The target is GAF domain protein-Diguanylate cyclase, from Pseudomonas.

Target sequence: MRFSNTHADNPLITRAESCAIAEIEATASTLQLVSRLTQMRFVSIAKFTESDWVACAVYDAVHFGIAPGDTFALESSLCNAMRFDHKTLVIPRLSQDPKYHDHPNVGLYGFESYVAIPIFFSNGTLFGSLCAIDSQPALLDDPDVISTLEIIAKLIGLIFSMHINQQDHAS

Starting binder, the first working design: MSELIEQLKEILYPQYRIYLRRARRPPPDDAREFRRRLDSFDSSDELLDFIRSLIRYFESRDDRASRWFLENLIILYEIFIEAMQ

Predicted starting complex, target first:
């Protein structure tokens, strides 16, 4: 089920997080940069709750139909293991990946390339992931692309930590 | 603030390395020289000025690698400005 007002009324996103998303214009530009670096047309920031993957911000040039506020079970997601191992997942061609080619989300959305990178708050707590997805294979052979995305995820965590701490102190 | 400036430098530098691997007619600064110039900046104004100077340099170039890097520079400049607010 989709929510009509993406982050302001979503019960899985705290008020501080919703305010941070609404006030951080750098988030939209950051997702655009990720899309340009990877040539992948869907990019999102997702929050992990105890059980859910929550779309917080979305850049969608391919129209997968995932929008801010959309919520999916983490257990059934491609990046479920990240909750525990905190490791970047890079799958340039899902149809040829021996572990993930049969994953249900591949058939449901037509994913062919998938990147997920953990986002941590400054205190080391896992917030969620920076995610890039495409229906076409991704050419990720330049050694600087994934390492740059990992730095971008770190920047996102820094910006969110700064903004949420401001909101907490003000209230 | 200093951590934000350092993260933005760390995002810019690998993009220059990607650009250099694609460029047919690269600018005079190799990756090492570019890194050294980045590392010399201590303030947001210095880094912003440097990014603007790069944008001006690349605006007149029309090869594919230069256009790719220019568009990324503009986006990175926007990220920097937006993050400072």
């Amino acid at each position: 089920m989709r929510f009509s007002n993406t982050h302001a009324d979503n019960p899985l996103i705290t008020r501080a997080e919703s305010c941070a998303i609404a006030e951080i214009e750098a988030t939209a530009s950051t997702l655009q940069l990720v899309s340009r670096l990877t040539q992948m047309r869907f990019v999102s920031i997702a929050k992990f709750t105890e059980s859910d993957w929550v779309a917080c911000a979305v850049y969608d040039a391919v129209h997968f139909g995932i929008a801010p506020g959309d919520t999916f079970a983490l257990e059934s997601s491609l990046c479920n293991a990240m909750r525990f191992d905190h490791k970047t997942l890079v799958i340039p061609r899902l149809s040829q990946d021996p572990k993930y080619h049969d994953h249900p989300n591949v058939g449901l959305y037509g994913f062919e390339s998938y990147v997920a990178i953990p986002i941590f708050f400054s205190n080391g707590t896992l917030f969620g992931s920076l995610c890039a997805i495409d229906s076409q294979p991704a050419l990720l052979d330049d050694p600087d692309v994934i390492s740059t995305l990992e730095i971008i995820a770190k920047l996102i965590g820094l910006i969110f930590s700064m903004h949420i701490n401001q909101q907490d102190h003000a209230s | 603030m200093s951590e934000l400036i350092e993260q933005l430098k760390e995002i810019l530098y690998p993009q220059y390395r990607i650009y250099l691997r694609r460029a047919r007619r690269p600018p005079p600064d190799d990756a090492r020289e570019f890194r050294r110039r980045l590392d010399s900046f201590d303030s947001s104004d210095e880094l912003l000025d440097f990014i603007r100077s790069l944008i001006r340099y690349f605006e007149s170039r029309d090869d594919r690698a230069s256009r790719w890097f220019l568009e990324n520079l503009i986006i990175l400049y926007e990220i920097f400005i937006e993050a400072m607010q």

All structures and binding effects here are computed, not measured.

## Mutant 1

Q: Is I79W bad news for predicted binding?

A: Yes, very bad news. Ile79, on binder helix 4, rests against the target's Ser29, Thr30 and Leu33. Tryptophan hydrogen-bonds to Thr30 and reaches Leu155, but loses Ser29 and Leu33, while the binder's Glu82 changes partners. The ring is probably too bulky here.

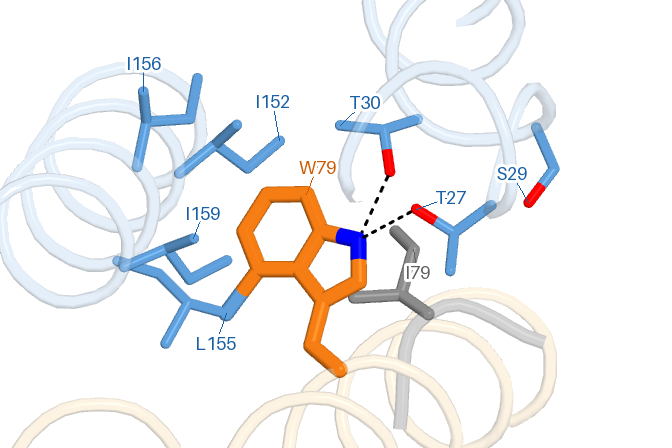
I79W near target Ser29, Thr30 and Leu155, with the old side chain gray, the new one orange and target residues blue. Each close-up shows one of several predicted models, with close polar atoms joined by dashes; the text goes by what most predictions agree on, which may be fewer bonds.

## Mutant 2

Q: Would R22K make the binder better?

A: Probably, yes; predicted binding improves. Neither arginine nor lysine at this helix 1 position keeps steady contact with the target, so the contacts don't explain the gain. R22K joins the working design.

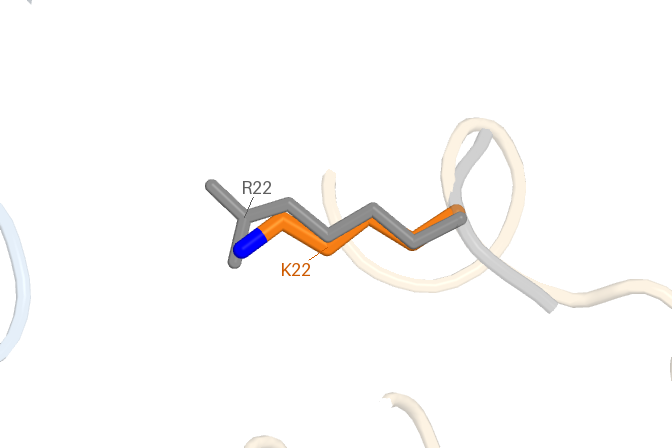
R22K, with no target residue close enough to draw.

## Mutant 3

Q: Does I75E make this a weaker binder?

A: Yes, much weaker in the prediction. Ile75, on helix 4, nestles among target Ser29, Gln32, Leu33 and Arg36. Glutamate forms a salt bridge with Arg36 and a hydrogen bond to Leu33's backbone, but gives up nonpolar contact with Leu33. The new bonds apparently cannot repay that loss and the cost of burying a charge.

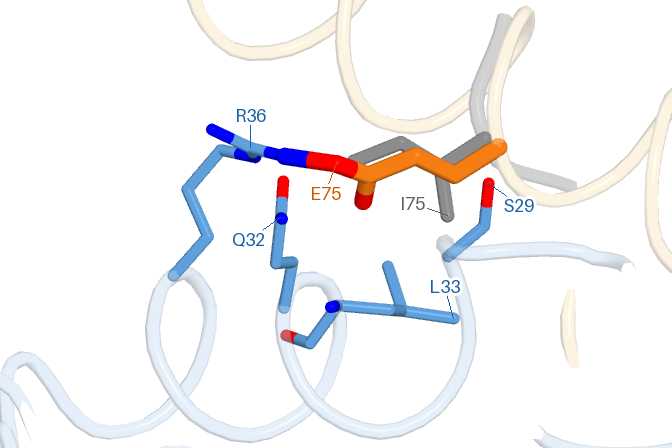
I75E beside target Ser29, Gln32, Leu33 and Arg36.

## Mutant 4

Q: Does E78D leave the target bound more firmly than the working design does?

A: No, about as firmly, by prediction. Both acids at this helix 4 position only graze target Ser29, so shortening the side chain seems to matter little. Glu78 stays.

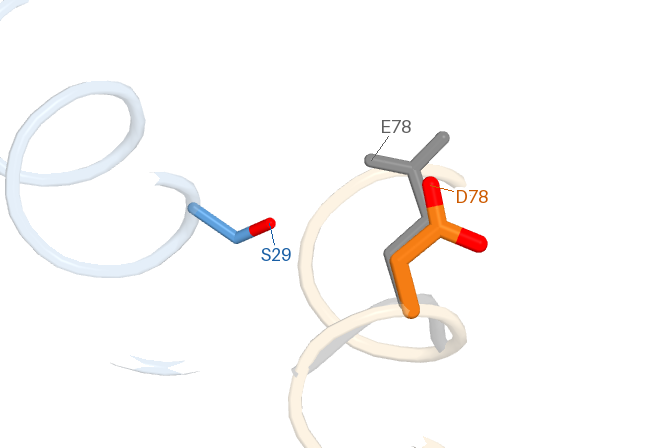
E78D beside target Ser29.

## Mutant 5

Q: Does I75Q push predicted affinity up or down?

A: Far down. Glutamine hydrogen-bonds to target Gln32 and still meets Ser29 and Arg36, but loses Leu33. The binder's Trp68 also loses its backbone hydrogen bond with Arg36. Since glutamine is neutral, charge alone is unlikely to explain the earlier glutamate result.

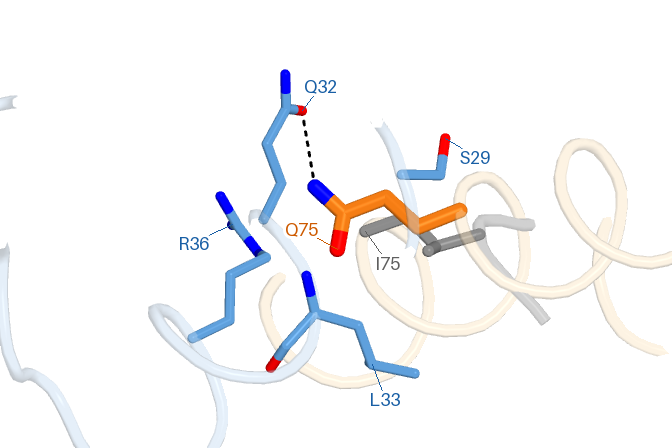
I75Q beside target Ser29, Gln32, Leu33 and Arg36.

## Mutant 6

Q: Is L12V bad news for binding?

A: Yes, binding is predicted to weaken. Neither side chain at this helix 1 position steadily touches the target. Elsewhere, binder Pro14 loses target Thr148 and binder Leu76 gains target Leu33. Valine, smaller and less suited to helices, may alter how the binder's helices sit.

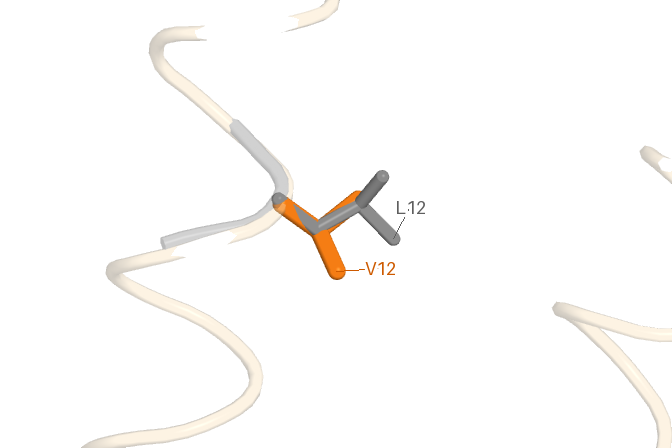
L12V, with no target residue near enough to show.

## Mutant 7

Q: Would L8F make the binder better?

A: Probably not; predicted binding looks unchanged. Leu8, on helix 1, only brushes target Leu155, whereas phenylalanine lies against it. There seems to be room for the ring, but the added contact brings no clear benefit. Leu8 stays.

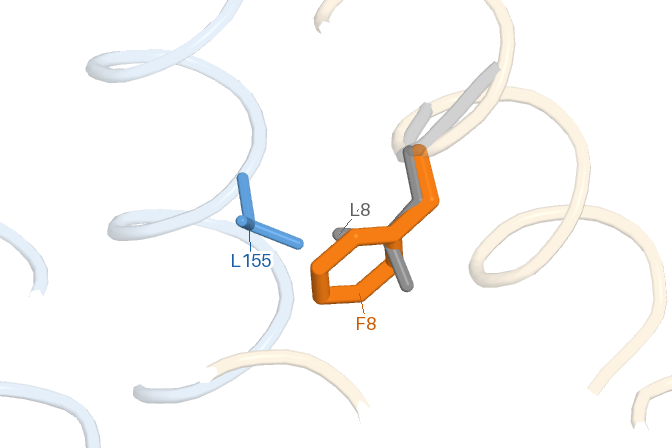
L8F beside target Leu155.

## Mutant 8

Q: Does E71R weaken the binder's hold?

A: Yes, the predicted hold is far weaker. Glu71, on helix 4, lies against target Arg36 and forms a salt bridge with it. With arginine, no reliable binding arrangement emerges, so its contacts are unknown. The swap removes the partner for Arg36's charge and probably adds repulsion.

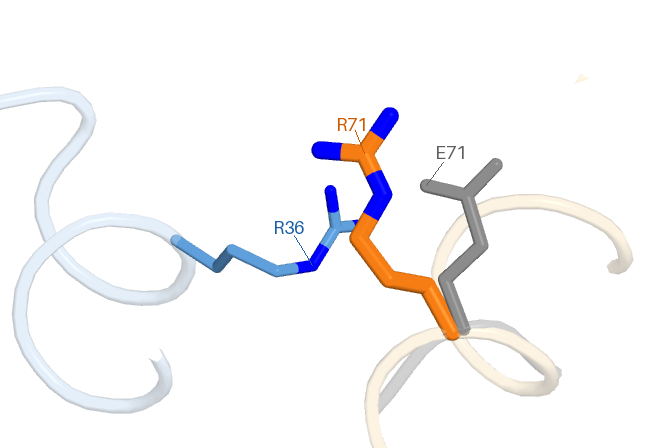
E71R laid onto the earlier design's pose, beside target Arg36.

## Mutant 9

Q: Does E71Q leave the target bound more firmly?

A: No, far less firmly in the model. Glutamine has no salt bridge with target Arg36 and merely skims Leu37. The binder shifts, and its Trp68 loses both Arg36 and Leu37. Glutamine keeps nearly the shape of glutamate, which suggests that the negative charge itself matters.

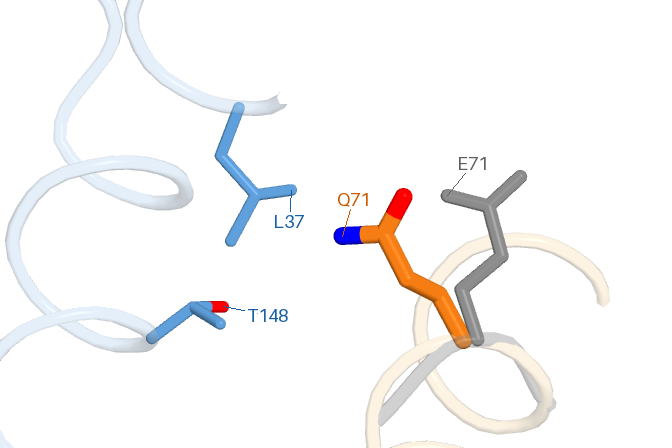
E71Q with the old binder laid onto the new pose, near target Leu37 and Thr148.

## Mutant 10

Q: Which way does I75Y push affinity?

A: Sharply down, according to the prediction. Tyrosine keeps target Ser29, Gln32 and Arg36 but misses Leu33, and binder Pro14 loses target Thr148. The broad ring probably cannot settle where branched isoleucine does.

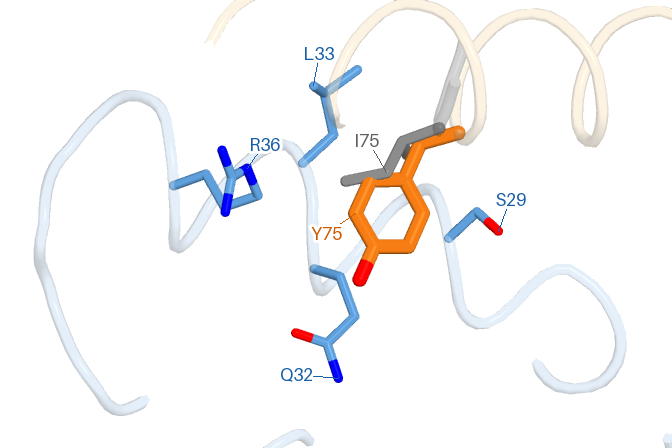
I75Y beside target Ser29, Gln32, Leu33 and Arg36.

## Mutant 11

Q: Is E10R bad news for the binder?

A: Yes, its predicted binding falls. Glutamate and arginine at this helix 1 position both lean on target Ile151, but arginine also brings a positive charge close to target Lys154. Repulsion is the likely cost.

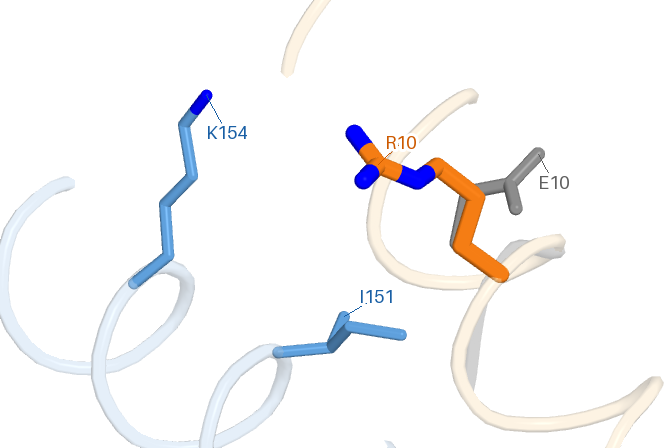
E10R beside target Ile151 and Lys154.

## Mutant 12

Q: Would I75F improve the binder?

A: Probably not; predicted binding looks far worse. Like tyrosine, phenylalanine meets target Ser29, Gln32 and Arg36 but not Leu33. Tyrosine's hydroxyl is therefore unlikely to be the culprit: being nonpolar seems insufficient without the shape to reach Leu33.

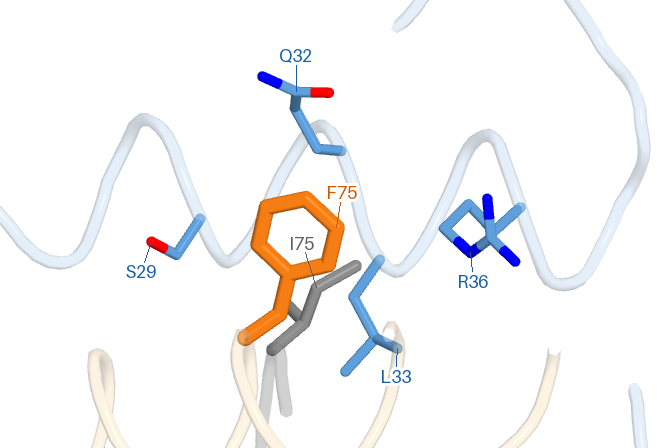
I75F beside target Ser29, Gln32, Leu33 and Arg36.

## Mutant 13

Q: Does I11F make this a weaker binder?

A: Yes, it is expected to be much weaker. Ile11, on helix 1, fits against a hydrophobic patch of target Ile151, Ile152 and Leu155. The phenylalanine mutant yields no trustworthy placement on the target. Its ring may overfill a snug site.

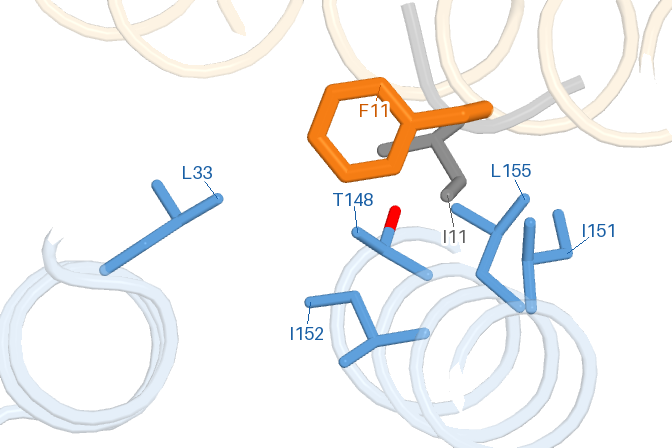
I11F among target Leu33, Thr148, Ile151, Ile152 and Leu155.

## Mutant 14

Q: Does N72S hold the target more firmly than the working design?

A: No, less firmly, as modelled. Asn72, on helix 4, touches target Leu33 and hydrogen-bonds to Arg36. Serine loses that bond and scarcely reaches either residue. It is polar too, but probably too short.

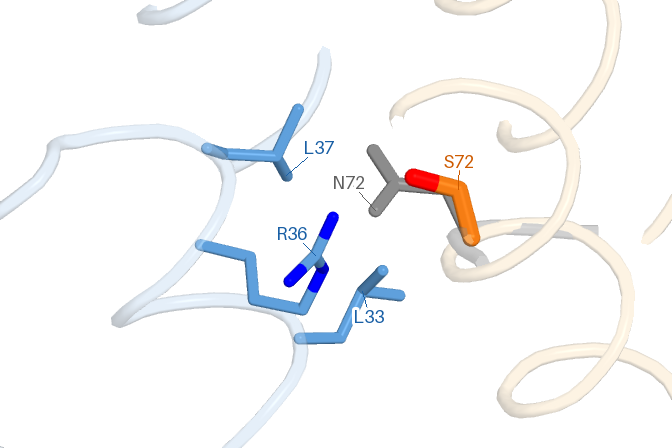
N72S beside target Leu33, Arg36 and Leu37.

## Mutant 15

Q: Does I18V move predicted affinity up or down?

A: Down, by a large margin. Ile18, on helix 1, sits against target Asp142 and Asp144, where a loop leads into a helix. Valine only grazes these and Val145, and binder Pro14 loses target Thr148. Removing a single carbon apparently loosens this end of the interface.

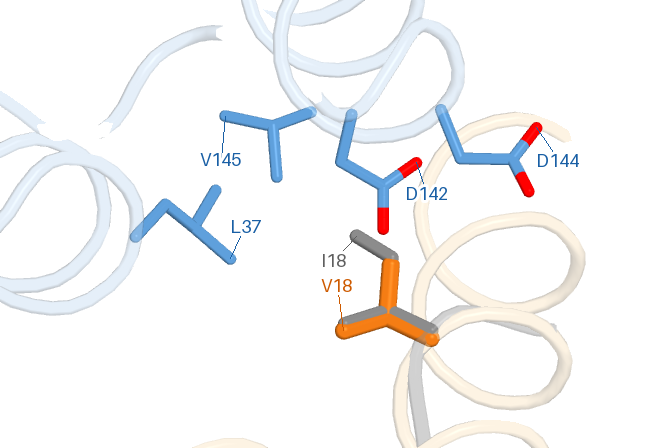
I18V near target Asp142, Asp144 and Val145.

## Mutant 16

Q: Is Q7L bad news for predicted binding?

A: No, it's good news. In the working design, Gln7 on helix 1 makes only glancing contact with target Ile151, Lys154, Leu155 and Leu158. Leucine settles against Lys154, Leu155 and Leu158. Its nonpolar side chain likely suits the leucines and the hydrocarbon stem of the lysine. Q7L joins R22K in the working design.

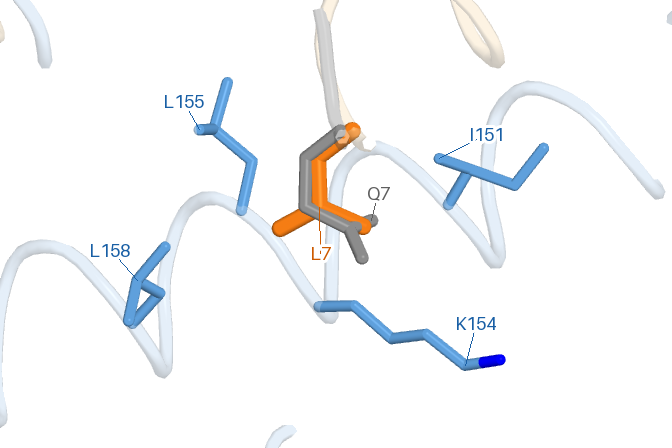
Q7L beside target Ile151, Lys154, Leu155 and Leu158.

## Mutant 17

Q: Would I75E make the binder better now that Leu7 is present?

A: Probably not; predicted binding looks worse, though less drastically than before. Glutamate again bonds with target Arg36 and the Leu33 backbone, at the expense of nonpolar contact with Leu33. Binder Ile79 also loses Leu33, and a hydrogen bond to target Ser29 passes from binder Glu82 to Glu78. Leaving Leu33 less covered remains the likely problem, and Ile75 stays.

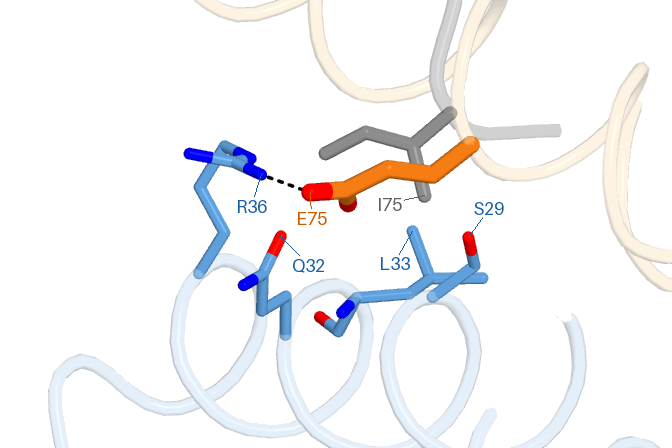
I75E in the Leu7 design, beside target Ser29, Gln32, Leu33 and Arg36.

## What the target wants

The best design carries R22K and Q7L, and is predicted to bind far better than the start, with a confidently modelled interface.

Final sequence: MSELIELLKEILYPQYRIYLRKARRPPPDDAREFRRRLDSFDSSDELLDFIRSLIRYFESRDDRASRWFLENLIILYEIFIEAMQ

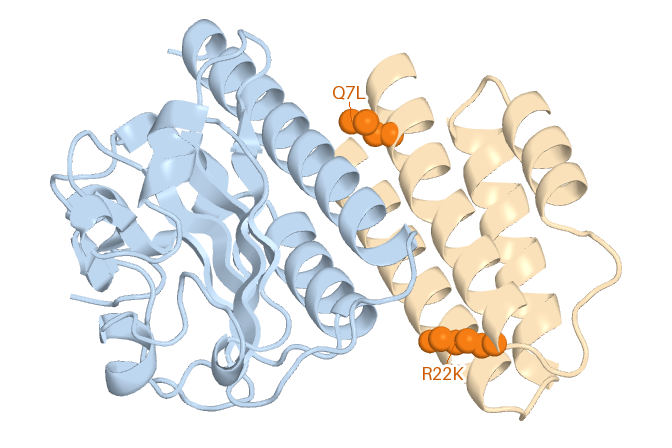
The final complex, with the target pale blue, the binder pale orange and the changed side chains as orange spheres.

On binder helix 1, the predictions favor aliphatic side chains of matching size: Leu7 against target Lys154, Leu155 and Leu158, Ile11 against Ile151, Ile152 and Leu155, and Ile18 beside Asp144. Binder Arg17 and Arg21 form salt bridges with target Asp144, and Arg21 also with Asp142, though neither arginine is tested. Away from the contacts, Leu12 is preferred to valine, and Lys22 to arginine for reasons that remain unclear.

On helix 4, the predictions favor Ile75 and Ile79 covering target Leu33, with a negative charge at 71 and a hydrogen-bonding side chain of asparagine's reach at 72 to engage target Arg36.

Binder positions 8 and 78 tolerate the swaps tried. The predictions argue against aromatic rings at 11, 75 and 79, polar replacements at 75, shorter side chains at 18 and 72, a positive charge at 10, and losing the negative charge at 71.